# Designing an antibody Fv against a Paraburkholderia DUF1488 domain-containing protein

The target is a DUF1488 domain-containing protein from Paraburkholderia: MLINFPSGPAFWTTNRTIAFAAFVDGVEVICELSLEAIEEHFGASRSRRDSMIAAFDRHRSRIEAVAQRVIPQRLAAGRCPLFSRDFY

The starting Fv, numbered sequentially along each chain: VH: QVHLQQSGAELLRPGTSVKMSCKASGYTFTKYAIGWTKQRPGHGLEWIGDINTENGKTNYNEKFKGKATLTADKSSSTAYMQFSSLTSEDSAIYYCARSYKKGIFRGLMDYWGQGTSVTVSS VL: DIILTQDELSNPVTSGESVSISCRSSKSLLNSQDLNKLNWFLQRPGQSPQLLIYLGLAHFSGVSDRFSGSGSGTDFTLEISRVKAEDVGVYYCQQSMQYPLTFGGGTKLEIK

This is the structural model for those sequences.
């Protein structure tokens, strides 16, 4: 399974997540990181979109590394959810 | 900081050609595309095309095929647009913008240059 | 080509009020991943367009929470709360669902 992360902004969703793209064997998938995970592990406030996206950007390499580990086990229907427990 | 610096204003005669430039800085040039947009005074925005700066692949709006030629120089981090057979209808402000090559962000133009004004004498 | 239609605002807006700007698409902009390929730009007088919203609802870097994108498929709205003098300009929607990329005709925001 070949996983890479393209250049591109992370973005808020209507699912109370921050989403970002990955390519898995050349097929684009959407990773969704819970706001809880960002607040607990990356020092951000849920009340400010700027704070959440900025925290994501500062820690993007770590978040992508976790996604790379989790995608093989959790990918379903082109989506991969990430939770606070994935960052321990 | 991402910056796109466009070449200066041009005053040209009908039937001639012009080549304008867009110099990128603050990011890895070959990781993104460069898109080009036309704006005539009092009119909206019209997409001309884009270029993959790594491999030179282009996509053109059919309206500008044969009119516009997009190129890029990796070594100078500069994209170019050339217009041929100029007419008064080519008088406009032309913008370059950083764009995305593929995926859900393809065609998204996030950072824009300041514009190049082209005036074709009537 | 996908045609984007934007209505004119009927009246100048009073500073501090909210305004809604509409964009309608001739074809659905919802892709196979349920993401809307619709972006919003502001062009202030004498300036280049600047990206405000992408994917119908996502804020670009540094964009105020006063801007809110909504809608799906063919009908989209940009809402601006507590309108300020700096919000004056022309708002464009733009689709990135298919080539050629196209823009709406623009909606001019003026403050009285």
């Amino acid at each position: 399974m070949l996983i890479n992360f393209p250049s591109g902004p992370a973005f808020w969703t209507t699912n109370r997540t921050i989403a970002f793209a990955a390519f898995v064997d050349g097929v684009e998938v959407i990773c969704e990181l819970s706001l809880e995970a960002i607040e607990e592990h990356f020092g951000a406030s849920r009340s400010r979109r700027d704070s959440m996206i900025a925290a994501f950007d500062r820690h993007r390499s770590r978040i992508e590394a976790v996604a790379q580990r989790v995608i093989p086990q959790r990918l379903a229907a082109g989506r991969c959810p990430l939770f606070s427990r994935d960052f321990y | 900081q991402v910056h796109l610096q466009q070449s200066g204003a041009e005053l040209l005669r009908p039937g001639t050609s012009v080549k304008m430039s867009c110099k990128a800085s603050g990011y890895t040039f070959t990781k993104y595309a460069i898109g080009w947009t036309k704006q005539r005074p009092g009119h909206g925005l019209e997409w001309i095309g884009d270029i993959n700066t790594e491999n030179g692949k282009t996509n053109y709006n059919e309206k500008f095929k044969g009119k516009a030629t997009l190129t890029a120089d990796k070594s100078s981090s500069t994209a170019y647009m050339q217009f041929s057979s100029l007419t008064s209808e080519d008088s406009a402000i032309y913008y370059c913008a950083r764009s995305y090559k593929k995926g859900i962000f393809r065609g998204l133009m996030d950072y824009w240059g300041q514009g190049t004004s082209v005036t074709v004498s009537s | 080509d996908i045609i984007l239609t934007q209505d004119e605002l009927s009246n100048p807006v009073t500073s501090g009020e909210s305004v809604s700007i509409s964009c309608r698409s001739s074809k659905s902009l919802l892709n196979s991943q349920d993401l809307n390929k619709l972006n919003w730009f502001l062009q202030r007088p004498g300036q280049s367009p600047q990206l405000l919203i992408y994917l119908g609802l996502a804020h670009f870097s540094g964009v105020s929470d006063r801007f809110s994108g909504s809608g799906s498929g063919t009908d989209f709205t940009l809402e601006i709360s507590r309108v300020k003098a700096e919000d004056v300009g022309v708002y464009y929607c733009q689709q990135s669902m298919q080539y050629p990329l196209t823009f709406g005709g623009g909606t001019k925001l003026e403050i009285k």

Every structure and every verdict on binding here comes from computation, not from experiment.

## 1. Heavy G103E/I104K

What happens when heavy G103E/I104K puts two charges into CDR-H3? The predicted effect is strongly negative. Heavy Gly103 only grazes the target, but heavy Ile104 packs against target Phe11, Glu28 and Ile30, and its backbone hydrogen-bonds to Glu28. The mutant has no reliable placement. Lysine may suit this largely nonpolar patch poorly, or glutamate may be repelled by target Glu28.

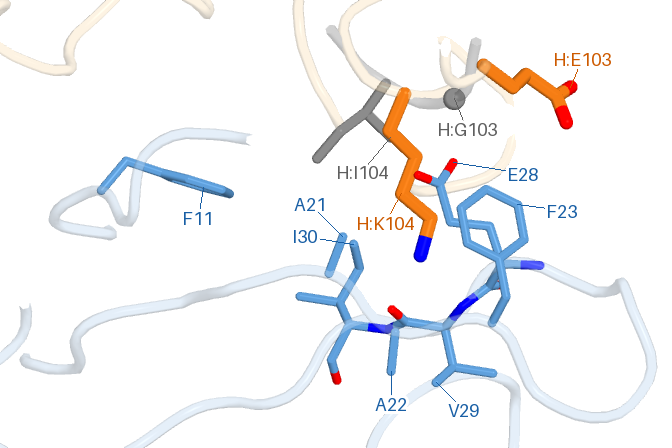
Heavy G103E/I104K is laid onto the earlier pose near target Phe11, Phe23, Glu28 and Ile30, with old side chains gray, new ones orange and target residues blue. Each close-up shows one of several predicted models, with close polar atoms joined by dashes; a bond that most other predictions lack is treated as absent in the text.

## 2. Heavy Y100L/F105L

Can leucines stand in for two CDR-H3 rings, as in heavy Y100L/F105L? This candidate is far inferior by the score. Heavy Tyr100 lies against target Ser7, Gly8 and Pro9, and heavy Phe105 covers Gly8, Pro9 and Phe11. With both replaced, the docking becomes uncertain. Flat rings often rest well on glycine and proline, and branched leucines probably cover less of that loop.

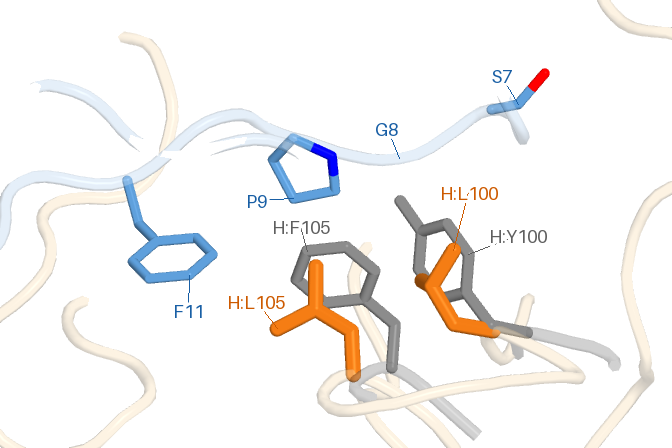
Heavy Y100L/F105L is shown with target Ser7, Gly8, Pro9 and Phe11.

## 3. Light D34I/Y54N

How does the light chain take D34I in CDR-L1 with Y54N in the framework? The pair is predicted to diminish binding sharply. Light Asp34 only brushes target Arg79, whereas light Tyr54 packs on target Pro9 and Phe11 and hydrogen-bonds to the Ala10 backbone. No dependable complex emerges. Losing the ring is the likelier cause, though the mutations are not separated.

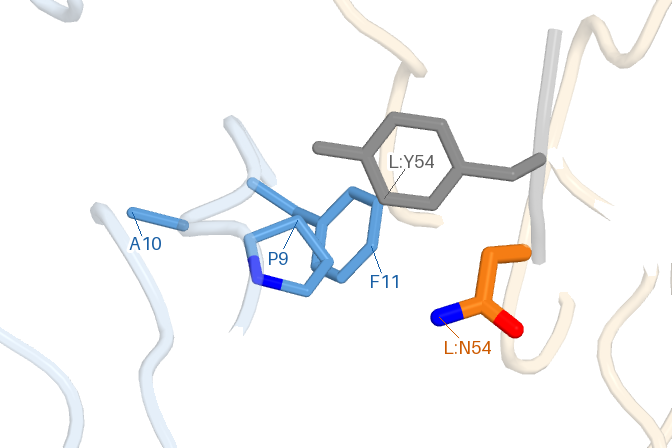
Light Y54N is shown with target Pro9, Ala10 and Phe11.

## 4. Light L35F/L57F

What about light L35F/L57F, one phenylalanine each in CDR-L1 and CDR-L2? The predicted effect is positive, and this candidate becomes the current lead. Light Phe35 keeps the leucine's contacts with target Phe11 and Ile30 and adds Arg79. Light Leu57 only skimmed target Trp12, Thr14 and Arg49, while Phe57 settles against Phe11. The backbone of light Val63 also gains a hydrogen bond to target Arg49. Fuller packing around target Phe11 plausibly helps, but neither ring can claim the gain alone.

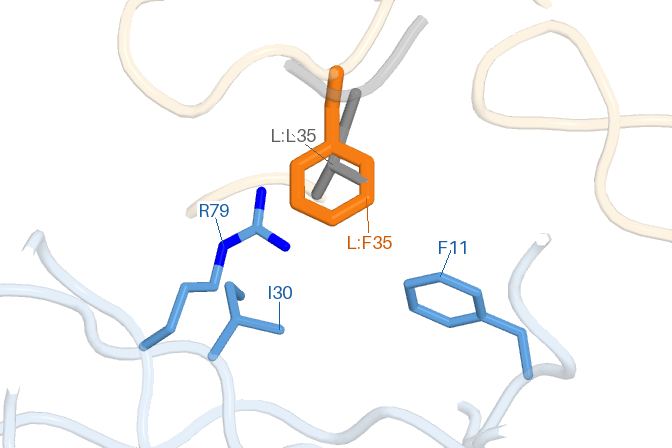
Light L35F is shown with target Phe11, Ile30 and Arg79.

## 5. Heavy K31D/Y32R/Y100W

Suppose CDR-H1 and CDR-H3 change together, in heavy K31D/Y32R/Y100W: what follows? The result is far inferior to the current lead by the score. Heavy Lys31 grazes target Ser7, heavy Tyr32 packs on it, and heavy Tyr100 spans target Ser7 to Pro9. The mutant cannot be placed with confidence. Tryptophan keeps a ring at heavy 100, but its bulk or the altered CDR-H1 charges may spoil the fit.

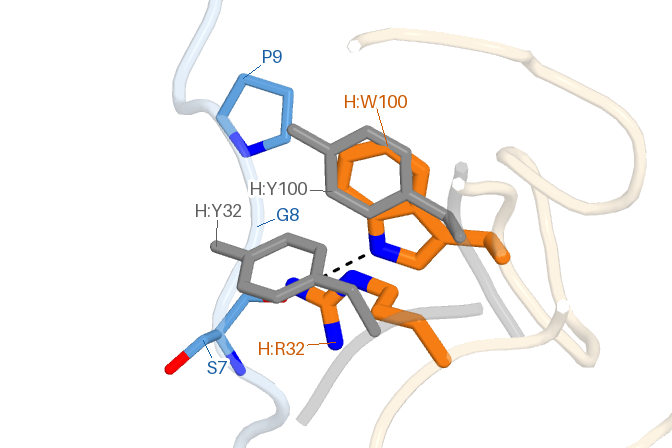
Heavy Y32R/Y100W is shown with target Ser7, Gly8 and Pro9.

## 6. Light D34T

What does light D34T do by itself in CDR-L1? The predicted effect is about neutral, so the current lead stays. Light Asp34 has no persistent target contact, and threonine forms a hydrogen bond to target Arg79. A new bond need not pay, perhaps because both partners give up water to make it.

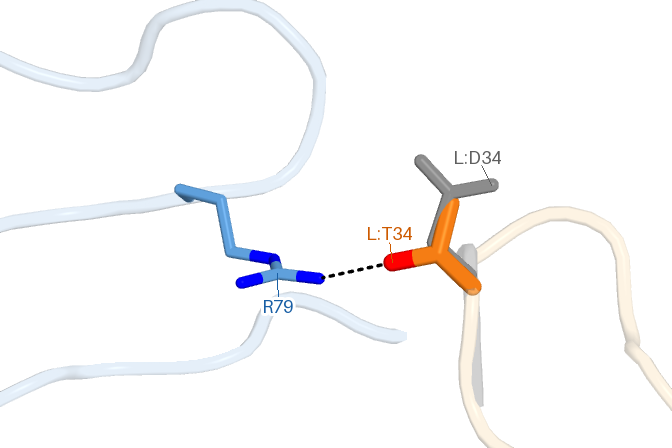
Light D34T is shown with target Arg79.

## 7. Light Q33L

And light Q33L, which makes the neighboring position nonpolar? It is predicted to boost binding and is carried forward. Light Gln33 hydrogen-bonds to the backbone of target Glu28. Leucine gives that up, packs against target Glu28 and Ile30, and keeps its own backbone bond to target Arg79. Elsewhere, heavy Ile104 loses target Ile30, and light Val63 loses its bond to target Arg49. Nonpolar packing here seems to outweigh those losses.

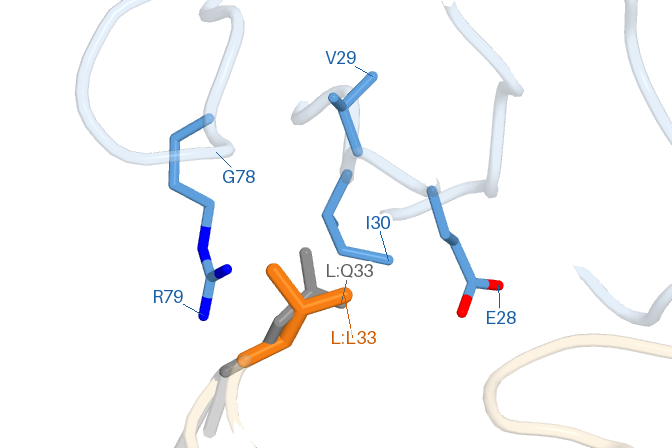
Light Q33L is shown with target Glu28, Ile30 and Arg79.

## 8. Light L33N/H59F

Where does light L33N/H59F, spanning CDR-L1 and CDR-L2, leave us? The predicted effect is negative. Light Asn33 retains the backbone bond to target Arg79 but loses the packing on Glu28 and Ile30, although heavy Ile104 regains the latter. Light Phe59 rests on target Arg49 as histidine did, yet the current lead's salt bridge from light Asp65 to that arginine disappears. Either loss could explain the decline.

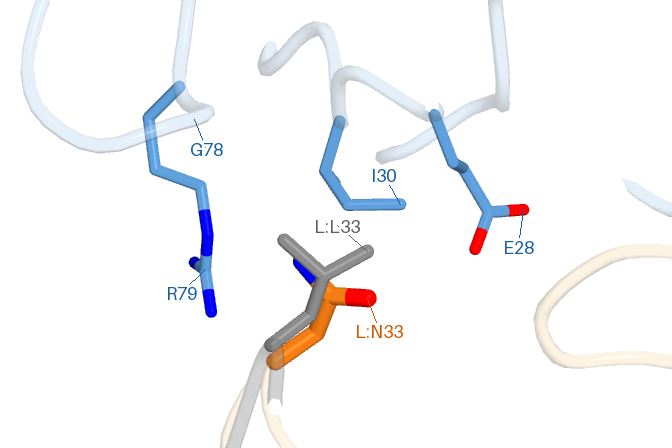
Light L33N is shown with target Glu28, Ile30 and Arg79.

## 9. Light F35R/Y54D

Can charged residues replace two rings, as in light F35R/Y54D? By the score, this candidate is greatly inferior. Light Phe35 packs on target Phe11, Ile30 and Arg79, and light Tyr54 on target Pro9 and Phe11. The mutant finds no convincing binding mode. Charges are probably costly to bury here, and the new arginine would also face target Arg79.

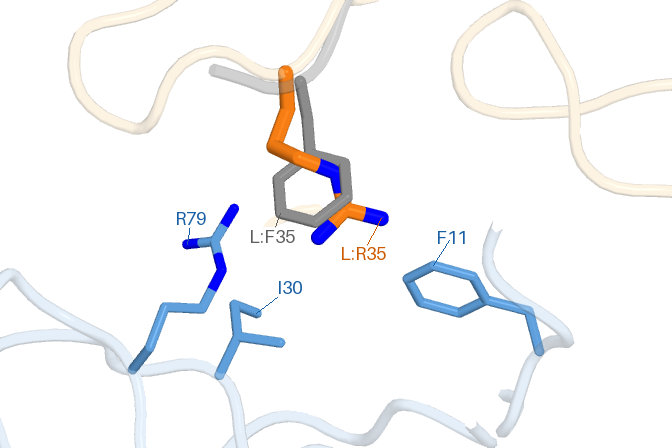
Light F35R is laid onto the earlier pose beside target Phe11, Ile30 and Arg79.

## 10. Heavy K101P/K102E with light F60A

What comes of heavy K101P/K102E in CDR-H3 with light F60A in CDR-L2? The combination is superior by the score, and all three mutations join the current lead. Heavy Glu102 packs on target Phe23 just as lysine did, and neither of the other positions touches the target consistently, before or after. The contacts do not explain the gain. Proline might stiffen the loop, or the lower positive charge might help, but both are guesses.

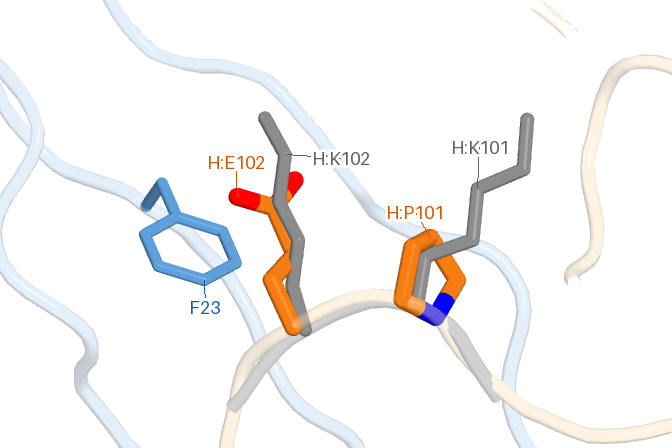
Heavy K101P/K102E is shown with target Phe23.

## 11. Heavy I104N with light F35Y

How do two more polar side chains fare, from heavy I104N and light F35Y? They are predicted to diminish binding greatly. Heavy Asn104 keeps the backbone bond to target Glu28 but loses isoleucine's packing on Phe11 and Glu28. Light Tyr35 still meets target Phe11 and Ile30, but no longer Arg79. Both positions appear to prefer nonpolar side chains, though their shares of the loss are unknown.

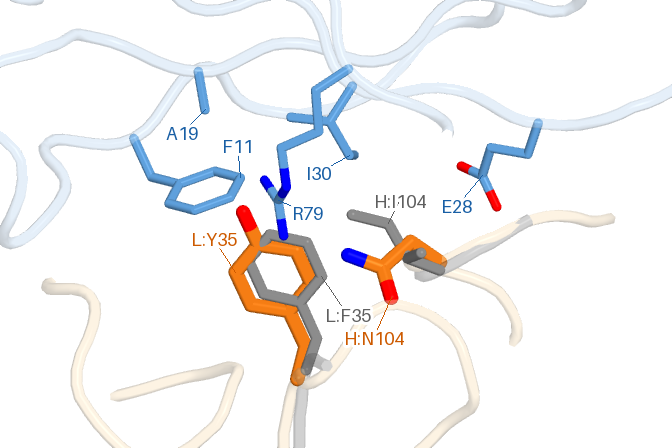
Heavy I104N and light F35Y are shown with target Phe11, Glu28, Ile30 and Arg79.

## 12. Heavy Y32T/F105I with light L55R

What if heavy Y32T/F105I removes two rings while light L55R adds a charge to CDR-L2? The predicted effect is heavily negative. Heavy Tyr32 contacts target Ser7, heavy Phe105 covers target Gly8, Pro9 and Phe11, and light Leu55 also presses on that Phe11. The mutant's position on the target is unresolved. Disturbing two partners of target Phe11 at once is a plausible cause.

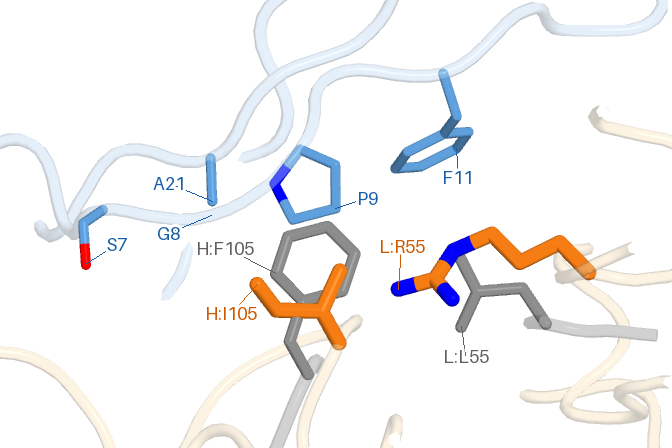
Heavy F105I and light L55R are shown with target Gly8, Pro9 and Phe11.

## 13. Heavy F105L

What does heavy F105L do on its own? It is predicted to diminish binding by a wide margin. Leucine keeps target Pro9 but loses Gly8 and Phe11, and heavy Tyr100 loses contact with target Ser7. Here the loss belongs to one mutation, which suggests that hydrophobicity is not enough and that the ring's reach matters.

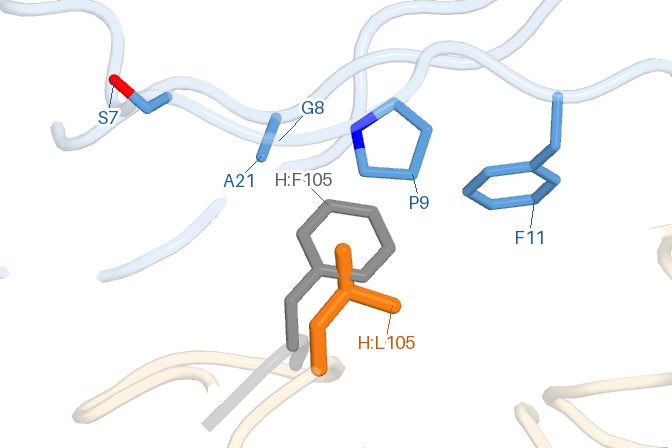
Heavy F105L is shown with target Ser7, Gly8, Pro9 and Phe11.

## 14. Heavy Y100K with light Y54L/F57S

How does the Fv respond to heavy Y100K with light Y54L/F57S? The score rates it far inferior. Three rings go: heavy Tyr100 from target Ser7 to Pro9, light Tyr54 from target Pro9 and Phe11, and light Phe57 from target Phe11. No trustworthy arrangement remains, probably because too much aromatic packing is removed at once.

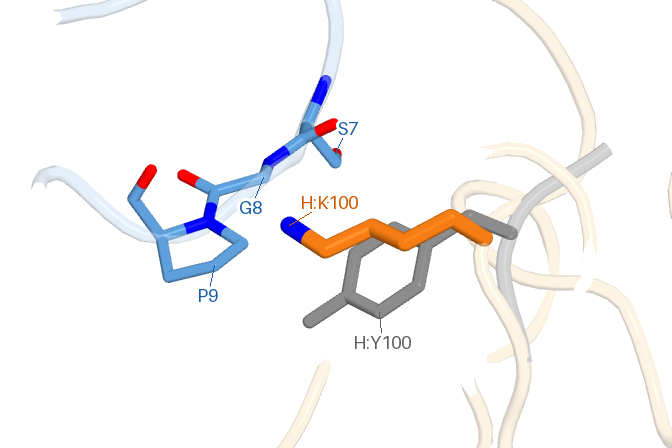
Heavy Y100K is laid onto the earlier pose beside target Ser7, Gly8 and Pro9.

## 15. Heavy Y100N/F105W/L108I

What if bulk is redistributed within CDR-H3, through heavy Y100N/F105W/L108I? The predicted effect is large and negative. Heavy Trp105 keeps phenylalanine's contacts, adds target Phe20 and Ala21, and hydrogen-bonds to the target Pro9 backbone. Heavy Glu102 also gains target Pro6, and heavy Ile104 regains target Ile30. However, heavy Asn100 only grazes target Ser7 and Gly8, and heavy Ile108 loses leucine's faint touch on target Pro9. Losing heavy Tyr100 may outweigh the gains, but tryptophan's own effect is not isolated.

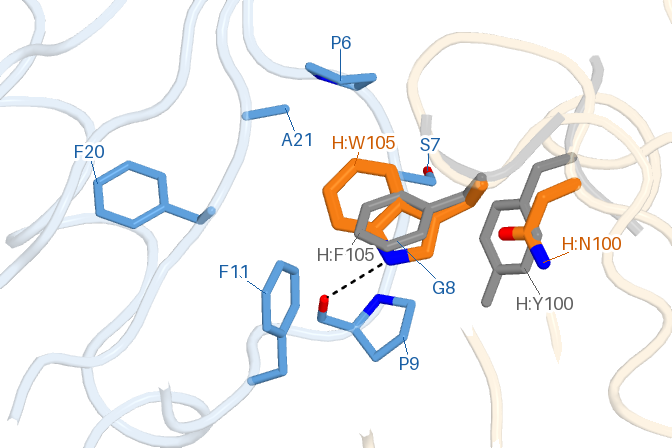
Heavy Y100N/F105W is shown with target Pro6 to Pro9, Phe11, Phe20 and Ala21.

## 16. Heavy K31F/Y32V with light L33R

What happens with heavy K31F/Y32V and light L33R, in the first CDR of each chain? Binding is predicted to diminish steeply. In the current lead, heavy Tyr32 packs on target Ser7, which heavy Lys31 just reaches, and light Leu33 packs on target Glu28 and Ile30. The mutant has no credible docking. Arginine might pair with target Glu28, but it would also lie near Ile30 and Arg79, and the shrinking of heavy 32 could matter too.

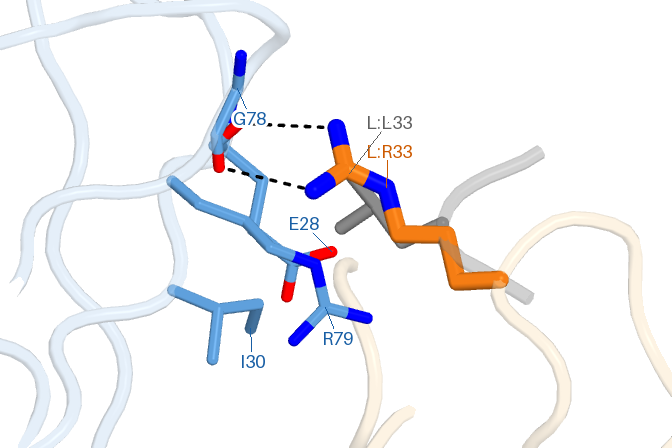
Light L33R is shown with target Glu28, Ile30 and Arg79.

## 17. Heavy T53A

What does heavy T53A change in CDR-H2? By the score it is about level with the current lead, and it is not kept. Neither threonine nor alanine makes lasting contact with the target, which fits the neutral result.

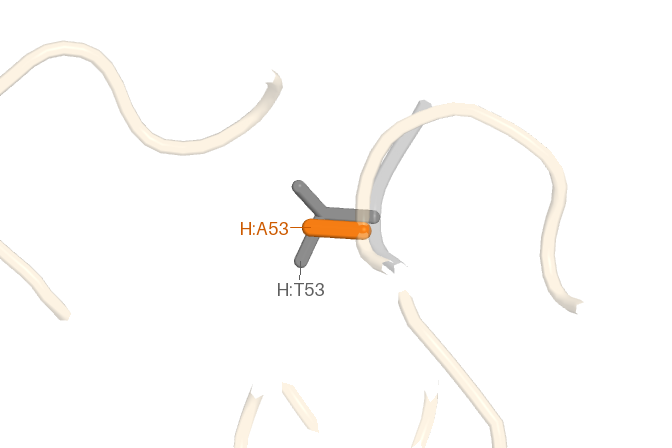
Heavy T53A is shown, with no target residue close enough to be drawn.

## What the target asks of a binder

The best design is candidate 10, which carries heavy K101P/K102E and light Q33L/L35F/L57F/F60A. It is far superior to the start by the score, and its interface is modelled with confidence.

Its sequence is: VH: QVHLQQSGAELLRPGTSVKMSCKASGYTFTKYAIGWTKQRPGHGLEWIGDINTENGKTNYNEKFKGKATLTADKSSSTAYMQFSSLTSEDSAIYYCARSYPEGIFRGLMDYWGQGTSVTVSS VL: DIILTQDELSNPVTSGESVSISCRSSKSLLNSLDFNKLNWFLQRPGQSPQLLIYLGFAHASGVSDRFSGSGSGTDFTLEISRVKAEDVGVYYCQQSMQYPLTFGGGTKLEIK

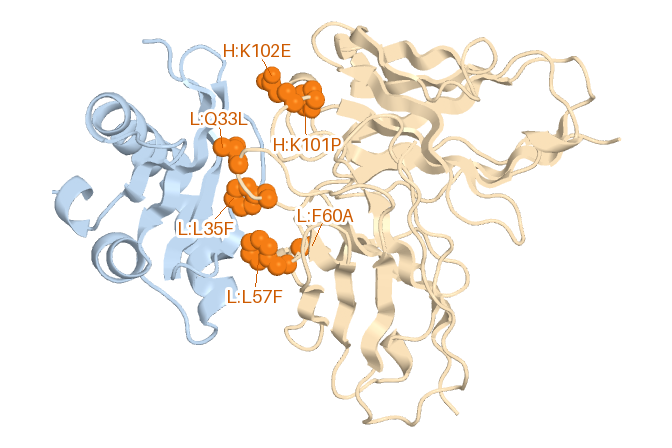
The whole final complex is shown with the target pale blue, the binder pale orange and the side chains that differ from the start as orange spheres.

The predictions favor a nonpolar, ring-rich enclosure around target Phe11, built from heavy Ile104 and Phe105 and light Phe35, Tyr54, Leu55, Phe57 and Ala58. They also favor rings along the target loop from Ser7 to Pro9, supplied by heavy Tyr32, Tyr100 and Phe105 and light Tyr54. Of these rings, only heavy Phe105 is tested alone, and leucine cannot replace it.

Beside target Glu28 and Ile30, the preferred residue at light 33 is leucine. The polar contacts that persist are backbone hydrogen bonds from heavy 104 to target Glu28 and from light 33 to target Arg79, along with the salt bridge from light Asp65 to target Arg49, on which light His59 also packs. Heavy Glu102 rests on target Phe23, though its own contribution is unknown.

The predictions argue against shrinking the central rings, putting charged or polar side chains into the packing around target Phe11 and Ile30, and trading that packing for extra hydrogen bonds.